The target is a putative bacteriophage protein from Buttiauxella gaviniae: MKFTMRKKRDWKAWFEVGVFKRVVVLRNHEINRWQIMGLCATGAPVFIEAARGKCQIRAWTDFNQLALFLEAIGVQRYEVHNKATVSA

Our starting antibody Fv, numbered sequentially along each chain: VH: EVQLQQPGPVLVKPGASVRMSCKASGYTFTLYDMNWVKQSHGKSLEWIGIIAPVVEDTKYNQKFKGKATLTVDTSSSTAYMELNSLTSEDSAVYYCTRKNFYGSNGKITEYWGQGTSVTVSS VL: DVVLTQTPLSLPVNIGDQASISCKSTKSLHVYAGITFFDWYLQKPGQSPQLLIYLVSKRYSGVPDRFSGSGSGTDFTLKISRVEAEDLGVYYCFQSDDDFTFGSGTKLEIK

The two are predicted to dock like this:
Amino acid sequence: MKFTMRKKRDWKAWFEVGVFKRVVVLRNHEINRWQIMGLCATGAPVFIEAARGKCQIRAWTDFNQLALFLEAIGVQRYEVHNKATVSA
Amino acid sequence: EVQLQQPGPVLVKPGASVRMSCKASGYTFTLYDMNWVKQSHGKSLEWIGIIAPVVEDTKYNQKFKGKATLTVDTSSSTAYMELNSLTSEDSAVYYCTRKNFYGSNGKITEYWGQGTSVTVSS
Amino acid sequence: DVVLTQTPLSLPVNIGDQASISCKSTKSLHVYAGITFFDWYLQKPGQSPQLLIYLVSKRYSGVPDRFSGSGSGTDFTLKISRVEAEDLGVYYCFQSDDDFTFGSGTKLEIK
């Protein structure tokens, strides 16, 4: 699966202008963590890049922390999938 | 102010290809998707496809796969659609439209070009 | 492909009448976090289409409150409480759930 990731600042800016059709929180079972994805109208996923480490998708162990993160950047609605089947 | 500029009417022969432009201004071109819509004379609107410059991705209506090709030139803030193997059924007005989803305040904004009339005639 | 069928195809009205337009989908549209991607457009004579209602029931900027949208699943309705001359034109429903399709269109005209 090809995907894009962006630092928090850029991801937030894209969200604010309406690039993402849906915001999806998915459980990554390989690492047992949650990840945030903006879903473009084409079906392309955009992840949030970790602040530390190069080219790593930011992931959360604590769902409440993830929820607070989304609230802080202004995301009011999102879906939660334990194993996502993504469609545009 | 946001503007989407499309060229005026074009006349083309059956079997040829046509490439039409949609020049955008008044916003950051790469941050928004561009949609294309067909309207045959006296008929409904048909969505052709969408191109997302931010992720370099496209999605097509199944009916138009192989018929239409969407591209962008980010240096000139221009979206393009090429139609191949033209027939009289391709005669229509073609619109470009910038649509967005979500956004700050939960509001959306939408802009349409004036349309390009394509006539396929022998 | 999801097909949207509008009824009626032509709706003659007098100024001041209430108007109602139906749009039926061949597949039930999903609800994503409380959102259904279903819109209404108005195309006035000689103009490009313009967004009227988005996400089933939200009025686009500048759209008067005499326009209202409702529905879910396969059945959606646009209502105009008091038709004015500026409301005349062709109305299209649009869904952007999985694929993206427009409805067949409903012409609102004076009669």
């Amino acid at each position: 699966m090809k995907f894009t990731m962006r630092k928090k600042r850029d991801w937030k800016a894209w969200f604010e202008v309406g690039v993402f059709k849906r915001v999806v929180v998915l459980r990554n079972h390989e690492i047992n963590r949650w990840q945030i994805m903006g879903l473009c109208a084409t079906g392309a996923p955009v992840f949030i890049e970790a602040a530390r480490g190069k080219c790593q998708i930011r992931a959360w162990t604590d769902f409440n922390q993830l929820a607070l993160f989304l609230e802080a950047i202004g995301v009011q609605r999102y879906e939660v999938h334990n194993k996502a089947t993504v469609s545009a | 102010e946001v503007q989407l500029q499309q060229p005026g009417p074009v006349l083309v022969k059956p079997g040829a290809s046509v490439r039409m432009s949609c020049k955008a201004s008044g916003y950051t071109f790469t941050l928004y998707d561009m949609n294309w819509v067909k309207q045959s004379h006296g008929k409904s609107l048909e969505w052709i496809g969408i191109i997302a410059p931010v992720v370099e991705d496209t999605k097509y209506n199944q009916k138009f796969k192989g018929k239409a090709t969407l591209t962008v030139d980010t240096s000139s803030s221009t979206a393009y659609m090429e139609l191949n193997s033209l027939t009289s059924e391709d005669s229509a007005v073609y619109y470009c439209t910038r649509k967005n989803f979500y956004g700050s305040n939960g509001k959306i904004t939408e802009y349409w070009g004036q349309g390009t009339s394509v006539t396929v005639s022998s | 492909d999801v097909v949207l069928t509008q009824t009626p195809l032509s709706l003659p009205v007098n100024i001041g009448d209430q108007a109602s337009i139906s749009c039926k989908s061949t597949k039930s549209l999903h609800v994503y976090a409380g959102i259904t991607f279903f819109d209404w457009y108005l195309q006035k004579p000689g103009q490009s289409p313009q967004l009227l209602i988005y996400l089933v029931s939200k009025r686009y900027s500048g759209v008067p409150d005499r326009f209202s949208g409702s529905g879910s699943g396969t059945d959606f309705t646009l209502k105009i409480s008091r038709v004015e001359a500026e409301d005349l034109g062709v109305y299209y429903c649009f869904q952007s759930d999985d694929d993206f399709t427009f409805g067949s269109g409903t012409k609102l005209e004076i009669k």

Every structure and outcome here is a computed prediction, unverified by experiment.

## Trial 1

We begin with VH G103P in CDR-H3, where glycine grazes target F15, E16 and G18, and VL S96N in CDR-L3, whose backbone hydrogen-bonds to target K21. The prediction: essentially no change from the reference, our best design so far, so neither is kept. Proline rests against V17 and G18, and the K21 bond survives, presumably because it uses the backbone.

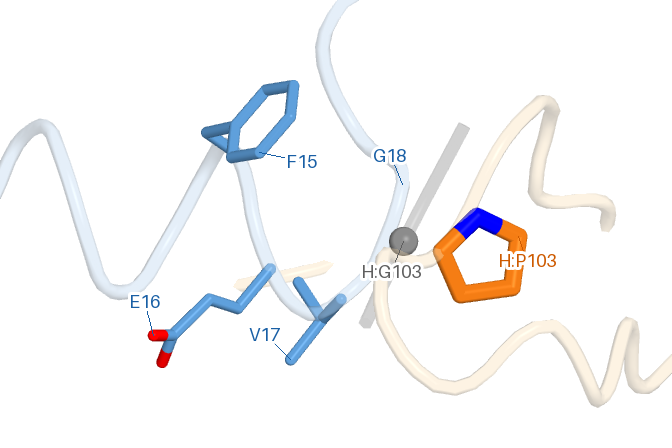
VH G103P, old side chain gray and new orange, with target F15, E16, V17 and G18 in blue. Dashes in these pictures mark polar contacts in a single prediction; the text counts only contacts that most of the models share.

## Trial 2

VL Y32K replaces a CDR-L1 tyrosine lying against target R22 and E79, and VL D98N a CDR-L3 aspartate brushing target A88. This binder is predicted to fall far short of the reference. It has no reliable placement; perhaps lysine is repelled by R22.

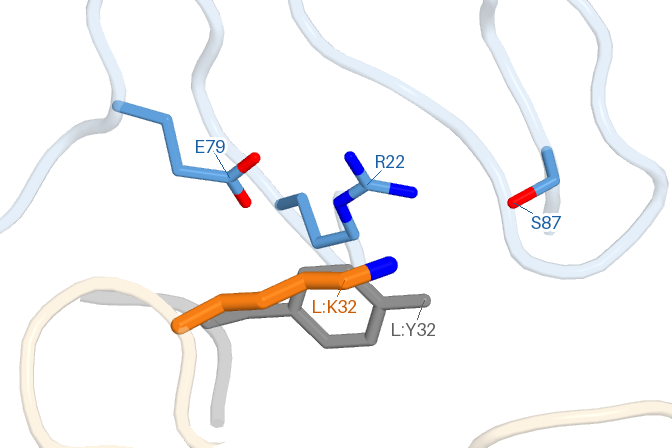
VL Y32K, overlaid on the reference pose, with target R22, E79 and S87.

## Trial 3

Now take VL Y32I, I35V and D97T. The tyrosine meets target R22 and E79, its loop neighbor I35 meets target R77, and D97's backbone bonds to target K21. In the model, the trio seems very unfavorable to binding. New contacts are uncertain, but losing the aromatic ring is again a suspect.

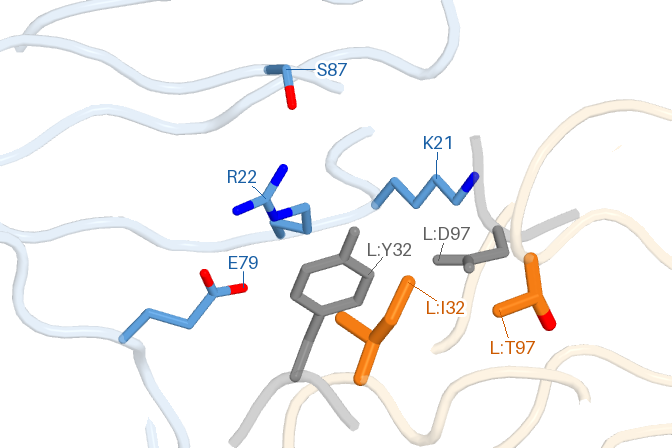
VL Y32I and D97T with target K21, R22, E79 and S87.

## Trial 4

Next come VH Y32E in CDR-H1, VH S104D in CDR-H3 and VL D98R, where the old residues touch target V17, E16 and, faintly, A88. If these were made, binding would probably be severely compromised. No dependable pose emerges, though acids plausibly suit neither hydrophobic V17 nor acidic E16.

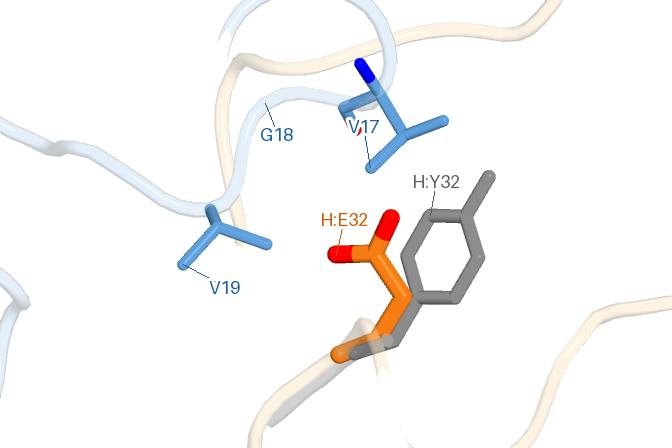
VH Y32E, overlaid on the reference pose, with target V17, G18 and V19.

## Trial 5

VH Y102E removes a CDR-H3 ring contacting target F15, K21 and R22, while VL Y32R removes the ring beside R22 and E79. It would seem that predicted affinity ends up far lower. The model cannot place this binder confidently; either charge may substitute poorly for a broad packing surface.

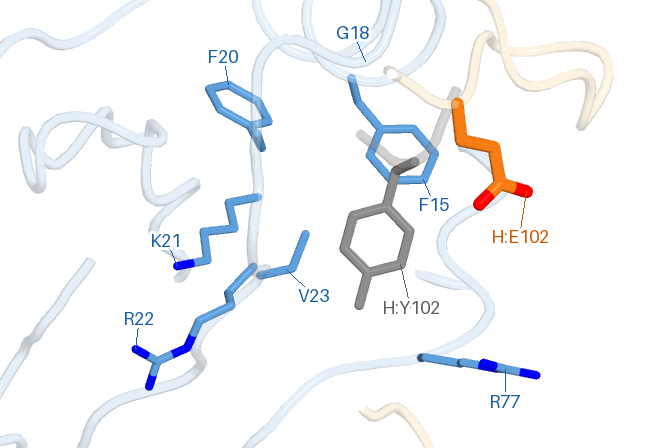
VH Y102E, overlaid on the reference pose, with target F15, G18, F20, K21, R22, V23 and R77.

## Trial 6

Consider VH D33F, D57K and S104K. D33, in CDR-H1, skims target A41; D57, in CDR-H2, hydrogen-bonds to target T42 and touches A44; S104 meets target E16. Together they greatly weaken computed binding. The pose is unresolved, but losing the T42 bond could contribute.

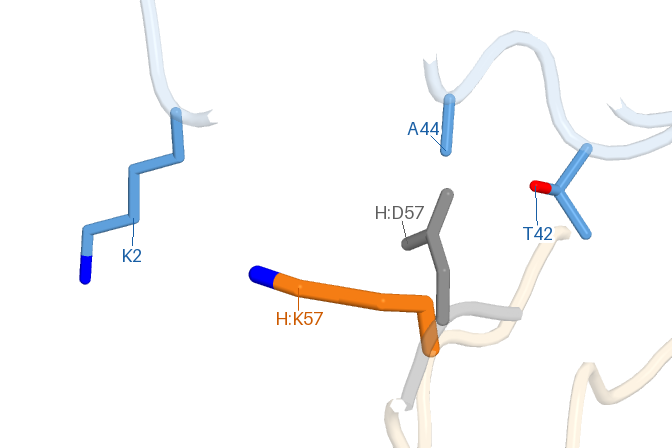
VH D57K, overlaid on the reference pose, with target K2, T42 and A44.

## Trial 7

Here is VL D98F alone, at the aspartate that hardly reaches target A88. The prediction: a large regression from the reference. There is no trustworthy pose, and so faint a contact doesn't explain the loss.

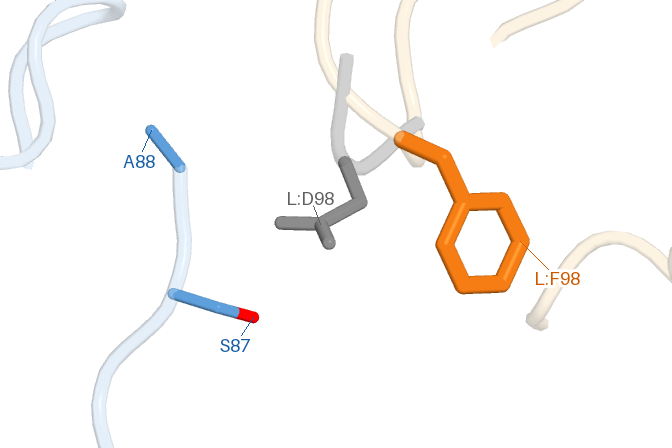
VL D98F, overlaid on the reference pose, with target S87 and A88.

## Trial 8

We combine VH F101Y, VL F37W and VL D98N. F101, in CDR-H3, shares a backbone hydrogen bond with target G18 and touches K21 and A41. F37, in CDR-L1, lies against target K21 and R22, and D98 is near target A88.

This binder is predicted to outperform the reference, so all three carry forward. Y101 adds target F20, W37 keeps only K21, and N98 has no steady contact. VL S96 gains a hydrogen bond to K21 as VL D97 loses one. A better fit around that lysine may explain the gain, though we cannot credit one substitution.

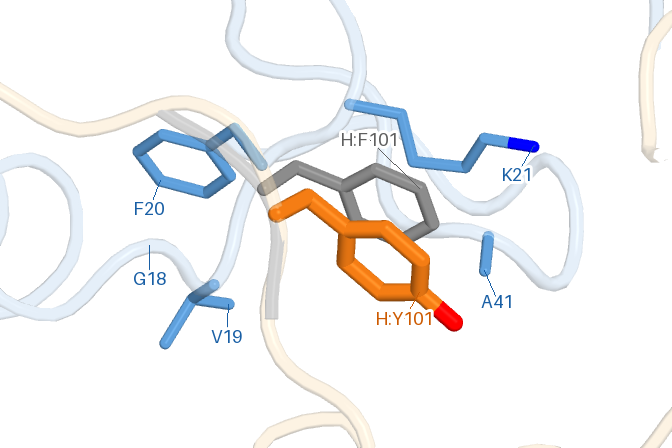
VH F101Y with target G18, V19, F20, K21 and A41.

## Trial 9

VH K59T shortens a CDR-H2 residue touching target T42, and VL Y32N revisits the ring against target R22 and E79. The pair seems highly unfavorable to modelled binding. We get no clear pose, but every replacement of VL Y32 has accompanied a large loss, suggesting that the ring matters, although it never changes alone.

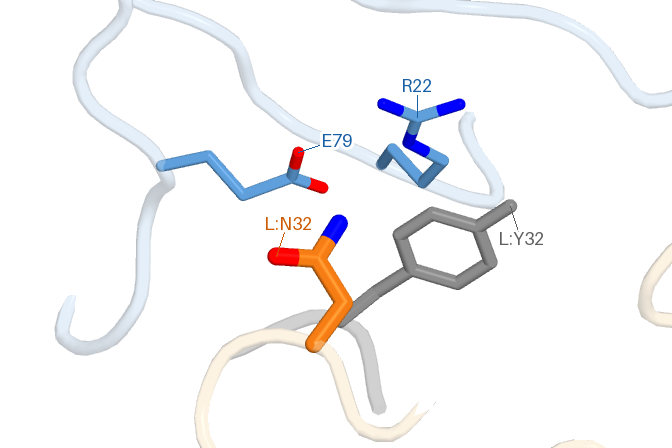
VL Y32N, overlaid on the reference pose, with target R22 and E79.

## Trial 10

VH A52Y enlarges a CDR-H2 alanine just reaching target T42, and VL A33W a CDR-L1 alanine against target R77 and Y78. With both made, we would expect binding to suffer badly. The placement is uncertain; either site may lack room for a ring.

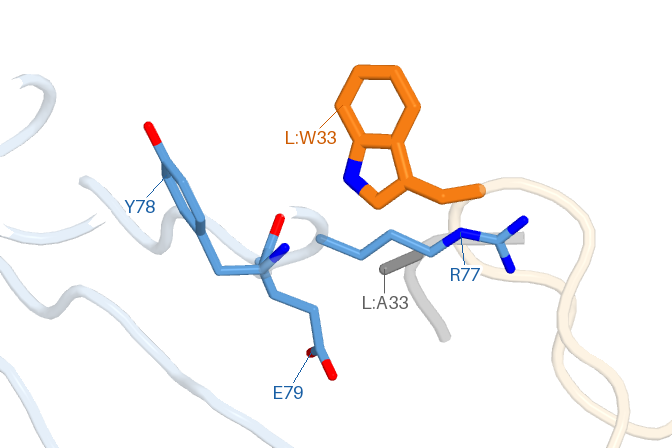
VL A33W, overlaid on the reference pose, with target R77, Y78 and E79.

## Trial 11

VH G103F returns us to the glycine grazing target F15. It would seem to leave predicted affinity lower. Phenylalanine reaches F15 and K21, but VH N100 loses its hydrogen bond to target V17 and its contact with G18, and VH V55 leaves target A44. Accommodating the ring may cost more than it earns.

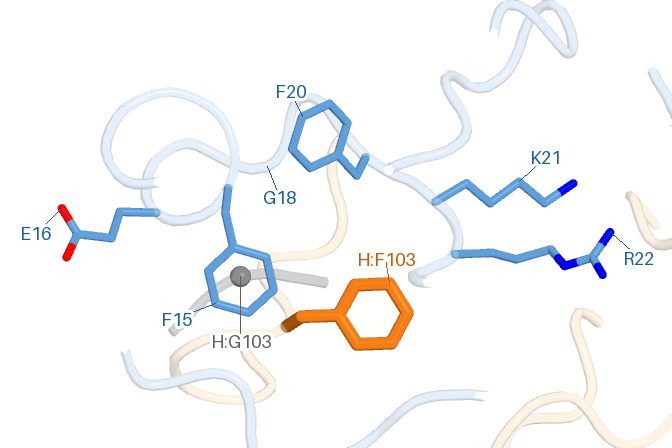
VH G103F with target F15, E16, G18, F20, K21 and R22.

## Trial 12

At the same glycine near target F15, we try VH G103V. It sharply weakens predicted binding. Valine meets F15, but VH Y101 loses its backbone bond to target G18 and its contact with K21. Branching so near the backbone may distort the loop.

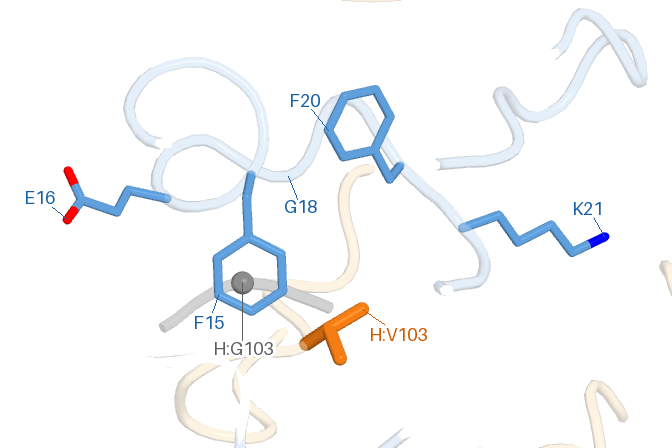
VH G103V with target F15, E16, G18, F20 and K21.

## Trial 13

VL A33D changes the alanine against target R77 and Y78, and VL S96Q the serine hydrogen-bonded to target K21. The computed verdict: a steep regression from the reference. Without a credible pose, we can only suspect that small residues fit best, however attractive an acid beside arginine looks.

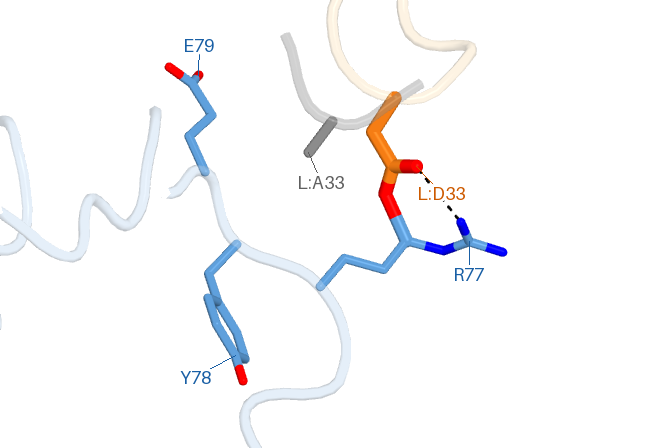
VL A33D with target R77, Y78 and E79.

## Trial 14

VH D33A trims the aspartate skimming target A41, while VH Y101F reverts the residue contacting target G18, F20, K21 and A41. This binder is predicted to perform much like the reference, which stays. Both positions keep their contacts, hinting that the tyrosine hydroxyl matters little.

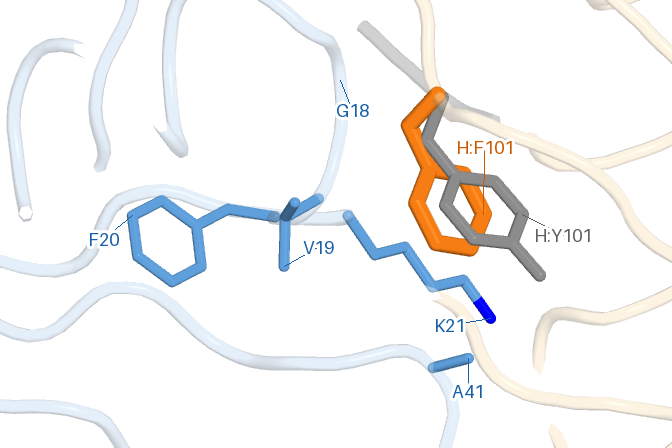
VH Y101F with target G18, V19, F20, K21 and A41.

## Trial 15

Now we pair VH V54I, in CDR-H2 against target W14, with VH G103L, at the glycine near target F15. They seem favorable to predicted binding, and both join the reference. I54 adds target V19, L103 nestles against F15, F20, K21 and R22, and VH S104 bonds to the target's E16 backbone, although VH N100 lets go of V17 and G18.

Leucine, more flexible than phenylalanine and branching farther out than valine, may fit where they struggle. But I54 could also account for the gain.

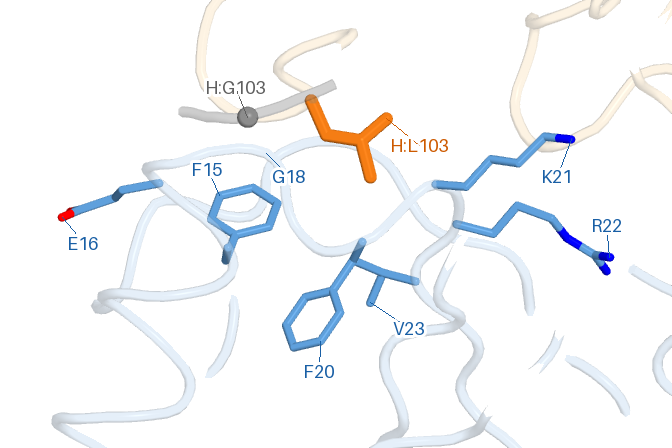
VH G103L with target F15, E16, G18, F20, K21, R22 and V23.

## Trial 16

VH L103R replaces that leucine against target F15, F20, K21 and R22. With it come VH D33W and VL D97Q, at residues lightly touching target A41 and K21. If these were made, binding would be expected to drop drastically. No firm pose results; arginine may be unwelcome beside K21 and R22, or tryptophan too large.

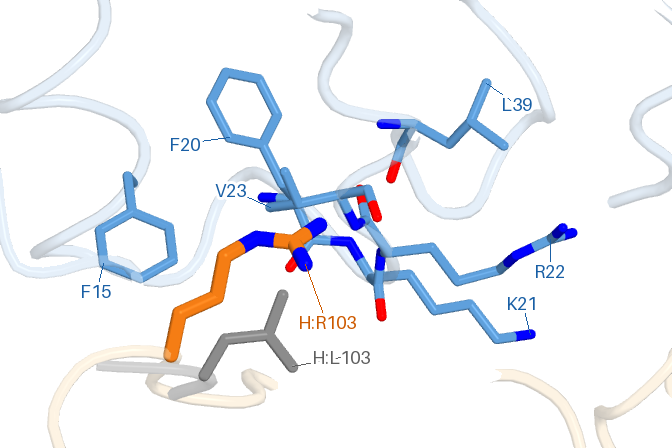
VH L103R, overlaid on the reference pose, with target F15, F20, K21, R22, V23 and L39.

## Trial 17

VH Y102Q replaces a tyrosine that now lies against target V17 and G18. It would seem to leave computed affinity higher, and we keep it. Glutamine holds both contacts, and VH N100 hydrogen-bonds to both residues' backbones, though VH L103 loses target F20. The slimmer side chain may let the loop settle against the target's backbone.

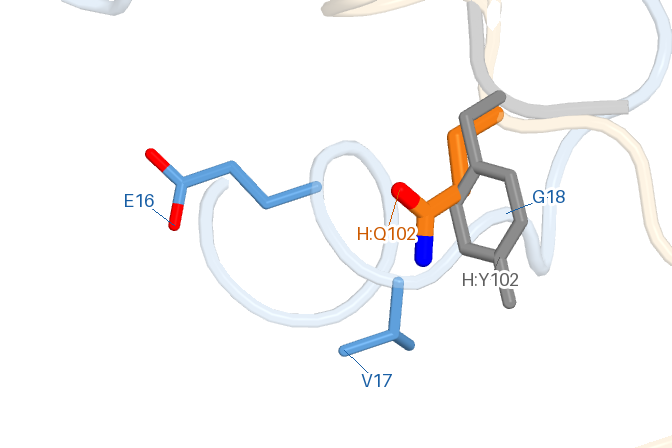
VH Y102Q with target E16, V17 and G18.

## What this target wants

The best design carries VH V54I, F101Y, Y102Q and G103L with VL F37W and D98N. It is predicted to bind far better than the start, through a confidently modelled interface.

Its sequence: VH: EVQLQQPGPVLVKPGASVRMSCKASGYTFTLYDMNWVKQSHGKSLEWIGIIAPIVEDTKYNQKFKGKATLTVDTSSSTAYMELNSLTSEDSAVYYCTRKNYQLSNGKITEYWGQGTSVTVSS VL: DVVLTQTPLSLPVNIGDQASISCKSTKSLHVYAGITWFDWYLQKPGQSPQLLIYLVSKRYSGVPDRFSGSGSGTDFTLKISRVEAEDLGVYYCFQSDNDFTFGSGTKLEIK

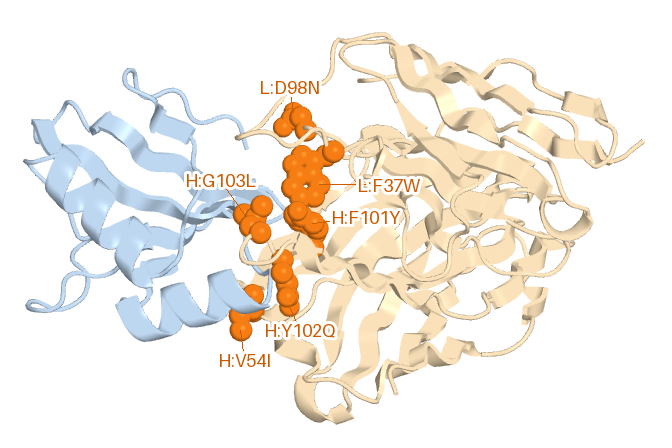
The final complex, target pale blue and binder pale orange, with side chains changed from the start as orange spheres.

The predictions favor medium-sized aliphatic side chains at VH 54, against target W14 and V19, and at VH 103, against target F15, K21 and R22, although those two arrive together. Along target E16 to G18, they favor polar residues: glutamine at VH 102, with VH N100 and S104 hydrogen-bonding to the backbone. VH D57 supplies the bond to target T42.

On VL, they favor keeping aromatic Y32 against target R22 and E79, small A33 against target R77 and Y78, and W37 and S96 around target K21.

They argue most directly against valine or phenylalanine at VH 103 and phenylalanine at VL 98. Less certainly, because these substitutions come in groups, they discourage replacing VL Y32, enlarging VL A33, or putting charges at VH 102 and 103.